# Nanobody mutations against an Xcc1710-like protein

The target is an Xcc1710-like domain-containing protein from Pseudomonadota. The site combines strands, helices and loops, with hydrophobic side chains near a glutamate.

Target sequence: MKLQPDKFDVQTISGYGPGWIGLDGEKITTSLVVGSRGQRFDWECARYSELSAAHFARLVDSGPELVLFGSGDRLRFPQPAWLQALVERRIGIETMDTAAACRTYNILAGEGRHVVAALLLESP

Starting nanobody: EVQLVESGGGVVQPGRSLRLSCAASGFPIKNFYMHWVRQAPGKGLEWIGNIRVLGRLEYNPSLKSLVTISRDDSTNTLYLQMNSLRAEDTAIYYCARGYGGVLNKDDFPFDYWGKGTLVTVSS

Computed backbone of the complex, before any changes:
Amino acid sequence: MKLQPDKFDVQTISGYGPGWIGLDGEKITTSLVVGSRGQRFDWECARYSELSAAHFARLVDSGPELVLFGSGDRLRFPQPAWLQALVERRIGIETMDTAAACRTYNILAGEGRHVVAALLLESP
Amino acid sequence: EVQLVESGGGVVQPGRSLRLSCAASGFPIKNFYMHWVRQAPGKGLEWIGNIRVLGRLEYNPSLKSLVTISRDDSTNTLYLQMNSLRAEDTAIYYCARGYGGVLNKDDFPFDYWGKGTLVTVSS
Repeated sequence: MKLQPDKFDVQTISGYGPGWIGLDGEKITTSLVVGSRGQRFDWECARYSELSAAHFARLVDSGPELVLFGSGDRLRFPQPAWLQALVERRIGIETMDTAAACRTYNILAGEGRHVVAALLLESP
Repeated sequence: EVQLVESGGGVVQPGRSLRLSCAASGFPIKNFYMHWVRQAPGKGLEWIGNIRVLGRLEYNPSLKSLVTISRDDSTNTLYLQMNSLRAEDTAIYYCARGYGGVLNKDDFPFDYWGKGTLVTVSS
């Protein structure tokens, strides 16, 4: 089964490590939102304690079926107060550390699911 | 309106098995972490386990061999299967909706709880 794809139909994360995420040949060192339908924007937060309902509300606009929250270097669940927009839109959220979120995103996007990953990269 | 209704409790003999149900309405359970918690007479709350949004099961290590959690997305129902019941398993059993797992025994970040169903294990 050798395929010769001449088109790319889903955005995938090409690499990741401490403090960085690789996307489209670019090394990104700030928190990132990436989605399987082409969504990409700076999440505008440098640490978990700065997260807010407004940060999570930005994730619903494209109507994903699922949000993956990469909570940084360790697992930290979101506060319920942050998630009203997701609940109202009946969008599920799964939480893991950022490295795991990158891997899970690629799997789900590759399966054709509409998924948005919100990936925290903490900085001092 | 979010509702969680537990059922299946009652009096059961030691060594027997029991399956509890939690019927959810007002939201799809597949979008949340769904939990079981119990409270024995005179004791604090004890987390039993959960099922995560993507289906991963997590259990209190002390109860892992005795219980199985499952959910049926088509009926919006959460289940707790309990086996080899003992008198110490006598408790009120609650289901609860949350956004994450339990990180310590004193922090139950759940926004909705059921009213509970009583399980009494006695001969």

Numbering is sequential along each chain, not by an antibody scheme. Initially, the binder's CDR1 meets target R90, G92, V87, F77 and E94, CDR2 lies against target I93 and E94, and CDR3 covers target F77, P80, L83 and V87. All structures and outcomes here are computed predictions, not laboratory measurements.

## Round 1: G to W at position 100

Problem: What follows from changing G to W at position 100 in CDR3?

Solution: The modelled interface deteriorates sharply. Binder G100 only grazes target F77, and with tryptophan the nanobody has no reliable placement. The loop may need glycine's small size or flexibility. The starting design remains the running best.

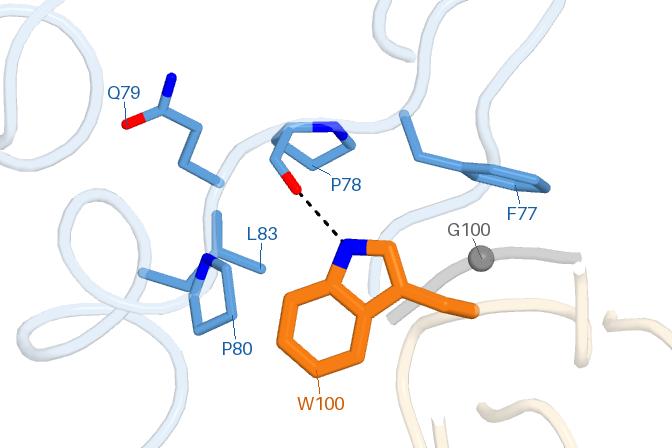
G to W at position 100 near target F77 and P80, with the old side chain gray, the new orange and target residues blue. Dashes in these pictures mark polar contacts in a single prediction; the description keeps to bonds found in a majority of the models.

## Round 2: G to A at 26, P to L at 28, V to D at 53, G to A at 101

Problem: How does the binder fare with G to A at position 26, P to L at 28, V to D at 53 and G to A at 101?

Solution: It underperforms badly in silico and is discarded. Binder V53 in CDR2 rests against target I93 and E94, with a backbone hydrogen bond to the latter. The other replaced residues only brush target R90 or F77. Aspartate might repel target E94, but the variant's position is too uncertain to confirm that.

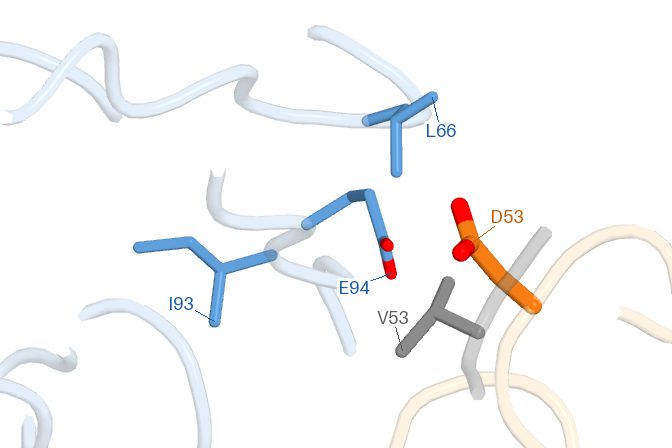
V to D at position 53, overlaid on the earlier pose, with target L66, I93 and E94.

## Round 3: G to N at 26, F to K at 27, Y to F at 33, R to Y at 52

Problem: What about G to N at position 26, F to K at 27 and Y to F at 33 in CDR1, plus R to Y at 52 in CDR2?

Solution: The modelled interaction gets much weaker, so the running best stands. Binder G26 and F27 merely skim target R90, whereas binder Y33 hydrogen-bonds to target E94 and binder R52 forms a salt bridge with it. Removing both hydroxyl and charge may be why no convincing complex emerges.

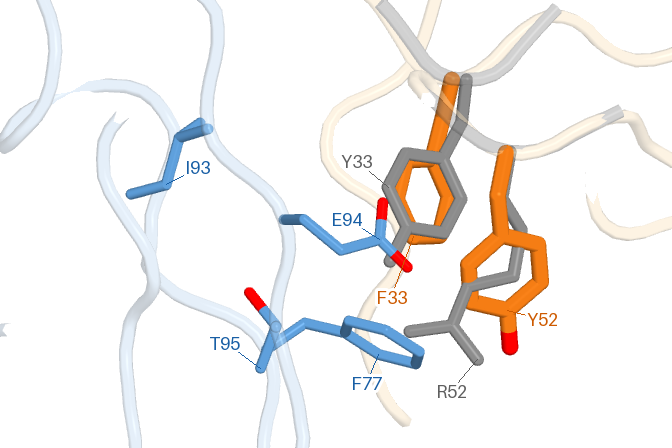
Y to F at position 33 and R to Y at 52, overlaid on the earlier pose, with target F77 and E94.

## Round 4: Y to F at position 99

Problem: What does Y to F at position 99 in CDR3 do?

Solution: The modelled interface improves, and this variant becomes the running best. Either ring sits against target P80, L83 and V87. Since those contacts persist, the likely explanation is that this nonpolar patch prefers a ring without a hydroxyl, which is costly to bury.

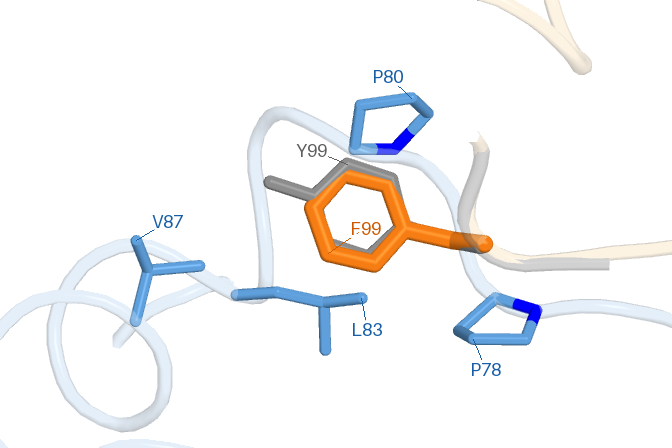
Y to F at position 99 beside target P80, L83 and V87.

## Round 5: V to R at 53, L to I at 54, G to V at 100, L to V at 103

Problem: How does the running best respond to V to R at position 53, L to I at 54, G to V at 100 and L to V at 103?

Solution: Its modelled interface deteriorates greatly, and the mutations are dropped. Binder V53 and L54 make backbone hydrogen bonds to target E94, while binder L103 leans on target F77 and binder G100 grazes it. The variant cannot be placed reliably. Arginine's bulk or the added branching near the backbone could disturb these loops.

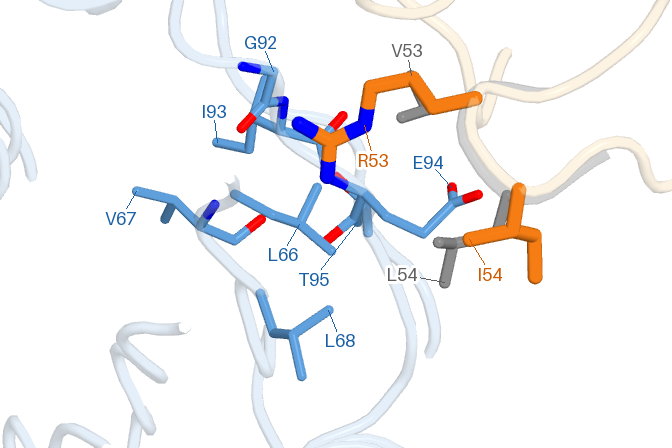
V to R at position 53 and L to I at 54, overlaid on the earlier pose, with target L66, I93 and E94.

## Round 6: F to L at 32, L to I at 54, G to N at 101

Problem: What results from F to L at position 32, L to I at 54 and G to N at 101, one mutation per CDR?

Solution: This variant underperforms heavily in silico and is set aside. Binder F32 contacts target V87, binder L54 contacts target E94, and binder G101 brushes target F77. No dependable arrangement replaces these contacts. Shape may matter even where hydrophobicity is preserved, though no mutation is isolated.

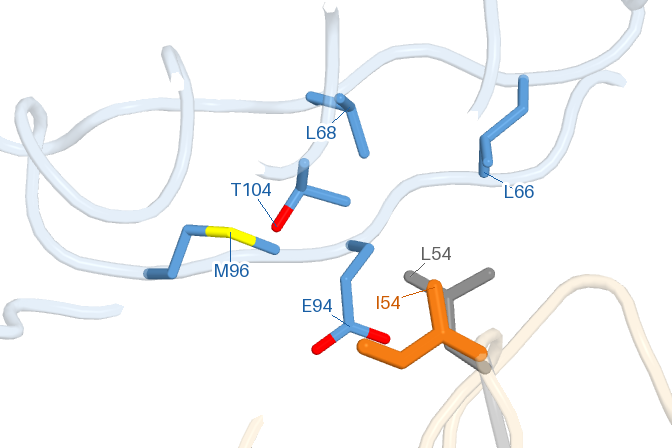
L to I at position 54 near target L66, L68 and E94.

## Round 7: N to Y at position 31

Problem: What is the effect of N to Y at position 31 in CDR1?

Solution: The modelled interaction gets far weaker, leaving the running best unchanged. Binder N31 hydrogen-bonds to the backbone of target R90 and touches target G92. With tyrosine, the complex becomes uncertain. In this sequence context, the ring perhaps cannot settle well enough to replace that bond.

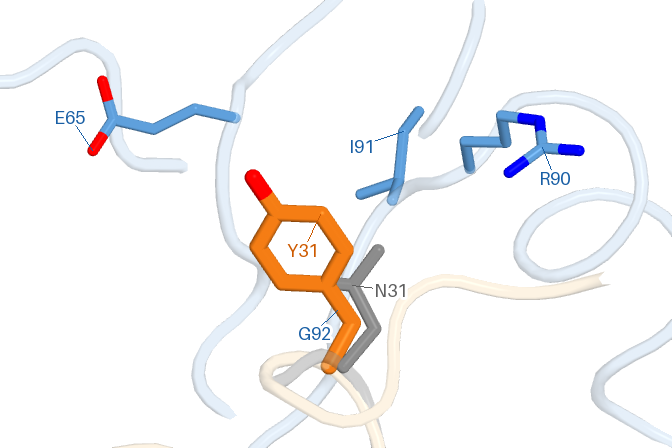
N to Y at position 31, overlaid on the earlier pose, with target R90 and G92.

## Round 8: N to V at 31, R to E at 52, F to I at 99

Problem: How do N to V at position 31, R to E at 52 and F to I at 99 affect the binder?

Solution: The modelled interface deteriorates severely, and none is kept. Without a trustworthy pose, chemistry offers only possibilities. Valine cannot reproduce asparagine's hydrogen bond to target R90, glutamate puts a like charge where arginine pairs with target E94, and isoleucine removes the ring from target P80, L83 and V87.

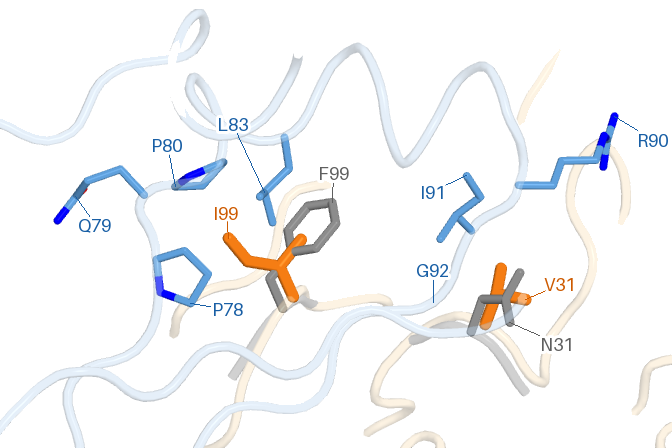
F to I at position 99 and N to V at 31, with target P80, L83, R90 and G92.

## Round 9: N to Y at 31, R to S at 52, F to L at 108

Problem: What happens with N to Y at position 31, R to S at 52 and F to L at 108?

Solution: The variant outperforms the running best in silico and replaces it. Binder Y31 lies against target R90 and G92. Binder S52 hydrogen-bonds to target E94, and binder R56 takes over the salt bridge. Binder Y33 switches its hydrogen bond from target E94 to the backbone of target T95. Binder L103 gains contact with target L75, while binder V53 loses its packing against target E94. Binder position 108 has no stable contact either way.

Tyrosine 31 is harmful alone, so its effect depends on the accompanying mutations. The smaller serine plausibly lets the interface resettle.

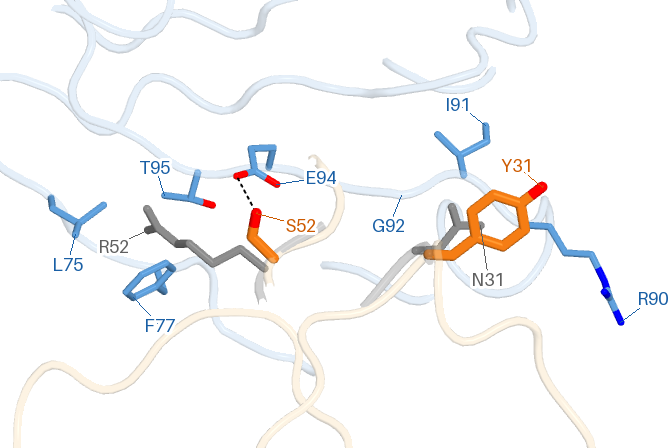
N to Y at position 31 and R to S at 52, with target R90, G92, E94 and T95.

## Round 10: Y to L at 31, Y to A at 33, R to S at 56, F to W at 99

Problem: Where do Y to L at position 31, Y to A at 33, R to S at 56 and F to W at 99 lead?

Solution: The modelled interaction gets much weaker, and the running best holds. The binder gives up rings that meet target R90 and F77, along with its salt bridge to target E94. Tryptophan may also crowd the patch around target L83. No clear pose remains, and any of these could contribute.

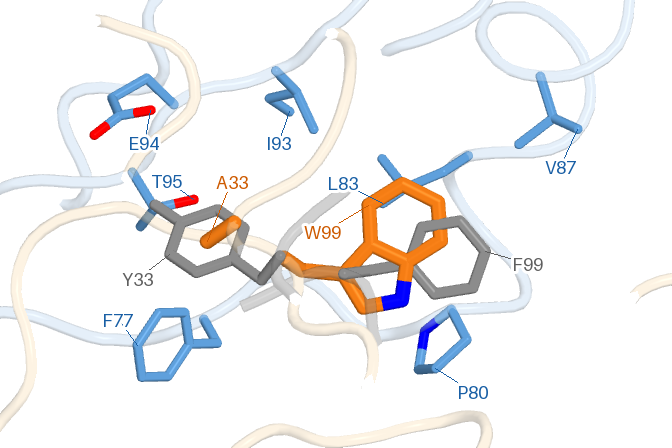
F to W at position 99 and Y to A at 33, with target F77, L83 and T95.

## Round 11: V to A at 53, R to N at 56, G to D at 100

Problem: How does a binder with V to A at position 53, R to N at 56 and G to D at 100 compare?

Solution: It underperforms by a wide margin in silico and is not retained. Its placement is unresolved. Alanine could in principle keep valine's backbone bond to target E94, so likelier causes are the loss of binder R56's salt bridge or a charge replacing the glycine beside target F77.

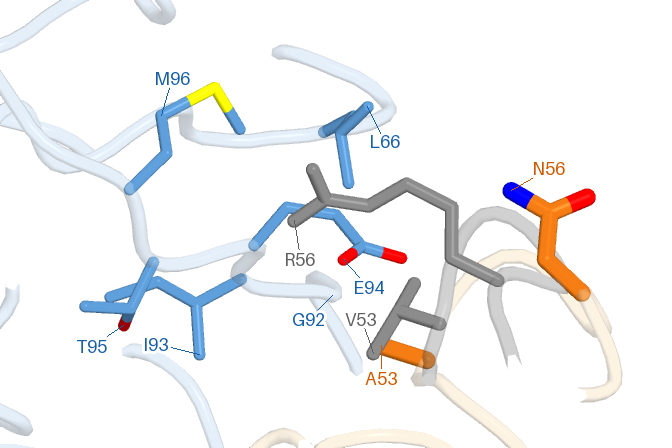
V to A at position 53 and R to N at 56, with target G92, E94 and T95.

## Round 12: Y to W at 31, V to L at 53, G to D at 100

Problem: What comes of Y to W at position 31, V to L at 53 and G to D at 100?

Solution: The modelled interface deteriorates steeply, so the running best stays. The original residues lie by target R90, E94 and F77, respectively. Every replacement is larger, which suggests crowding, but there is no credible pose in which to check.

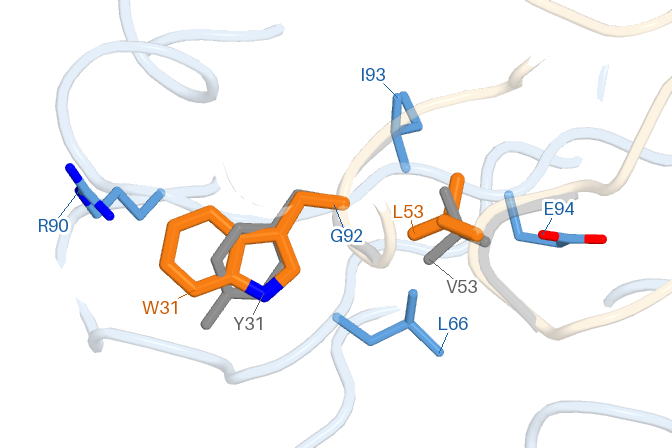
Y to W at position 31 and V to L at 53, overlaid on the earlier pose, with target R90, G92 and E94.

## Round 13: L to N at position 54

Problem: What does L to N at position 54 in CDR2 change?

Solution: The modelled interaction gets far weaker, and leucine stays. Binder L54 now nestles against target L66, E94 and L108, alongside its backbone bond to that glutamate. Asparagine is similar in size but polar, and yields no settled complex, suggesting that the hydrophobic contact matters.

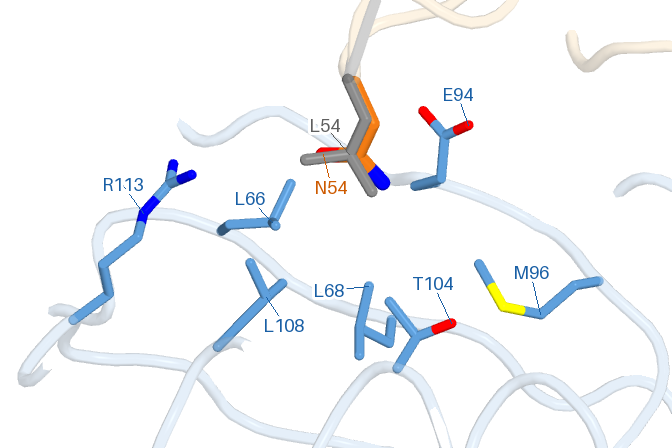
L to N at position 54, overlaid on the earlier pose, with target L66, E94 and L108.

## Round 14: P to A at 28, Y to F at 31, G to R at 55, P to N at 109

Problem: How do P to A at position 28, Y to F at 31, G to R at 55 and P to N at 109 play out?

Solution: The modelled interface improves, and all four carry forward. Binder F31 keeps tyrosine's contacts with target R90 and G92, while binder A28 loses proline's contact with target R90. Binder positions 55 and 109 have no lasting target contact before or after. The contacts do not explain the gain.

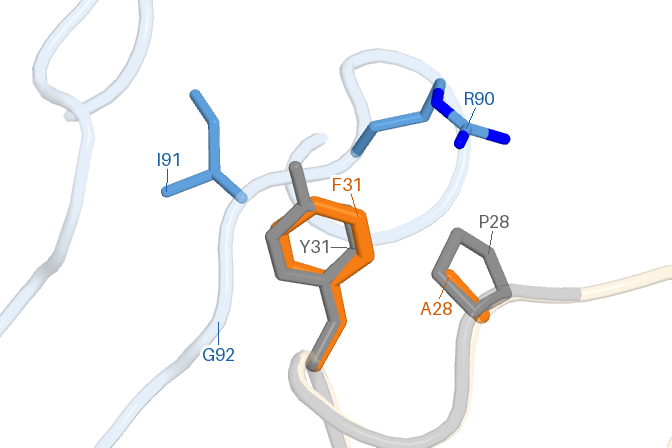
Y to F at position 31 and P to A at 28, with target R90, I91 and G92.

## Round 15: Y to F at position 33

Problem: What does Y to F at position 33 in CDR1 do by itself?

Solution: The variant greatly underperforms in silico, so tyrosine is kept. Binder Y33 rests on target F77 and E94 and hydrogen-bonds to the backbone of target T95. With phenylalanine, the pose shifts and the ring loses consistent contact. The hydroxyl probably anchors this residue.

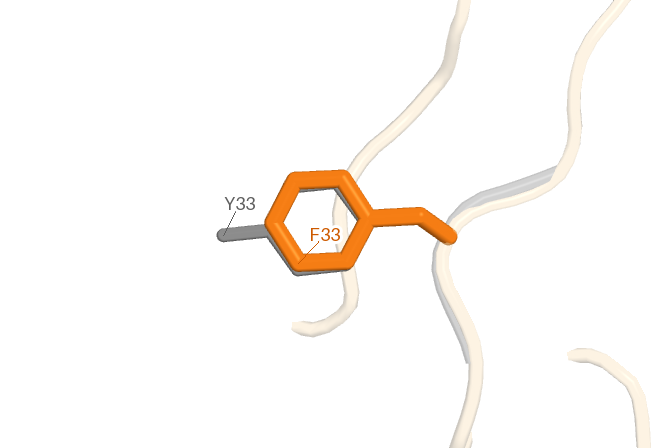
Y to F at position 33, with the old binder overlaid on the new pose.

## The overall best design

The round 14 design is the overall best, far outperforming the start in silico with a confidently predicted interface. It carries A28, F31, S52, R55, F99, L108 and N109.

Final nanobody: EVQLVESGGGVVQPGRSLRLSCAASGFAIKFFYMHWVRQAPGKGLEWIGNISVLRRLEYNPSLKSLVTISRDDSTNTLYLQMNSLRAEDTAIYYCARGFGGVLNKDDLNFDYWGKGTLVTVSS

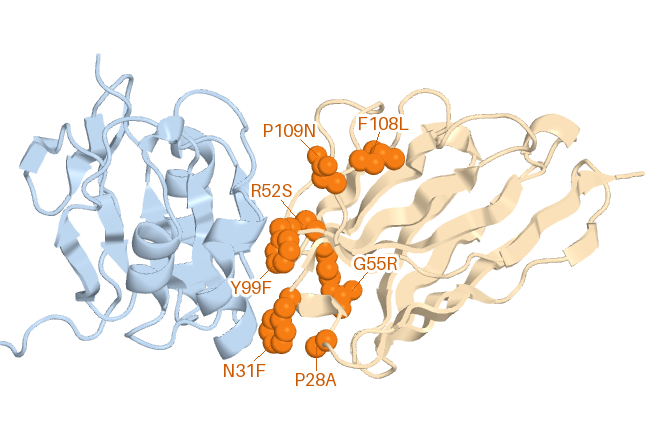
The whole final complex, with the target pale blue, the binder pale orange and side chains that differ from the start as orange spheres.

## What this target wants

The predictions favor a binder that surrounds target E94, using backbone hydrogen bonds from binder V53 and L54, a small hydrogen-bonding side chain at 52 and a positive charge at 56. The serine at 52 is supported only in combination with other mutations.

They also favor nonpolar contacts nearby: leucine at binder position 54 against target L66 and L108, phenylalanine at 99 against target P80, L83 and V87, phenylalanine at 32 against target V87, and leucine at 103 against target L75 and F77. Binder position 33 prefers tyrosine, whose hydroxyl appears to have a partner. A ring at 31 suits target R90 and G92 only in some sequence contexts.

The clearest things to avoid in the binder are asparagine at 54, tryptophan at 100 and loss of the hydroxyl at 33. Replacing binder V53 or R56, or placing acidic residues near target E94, also looks unfavorable in the predictions, though that evidence comes only from combined mutations.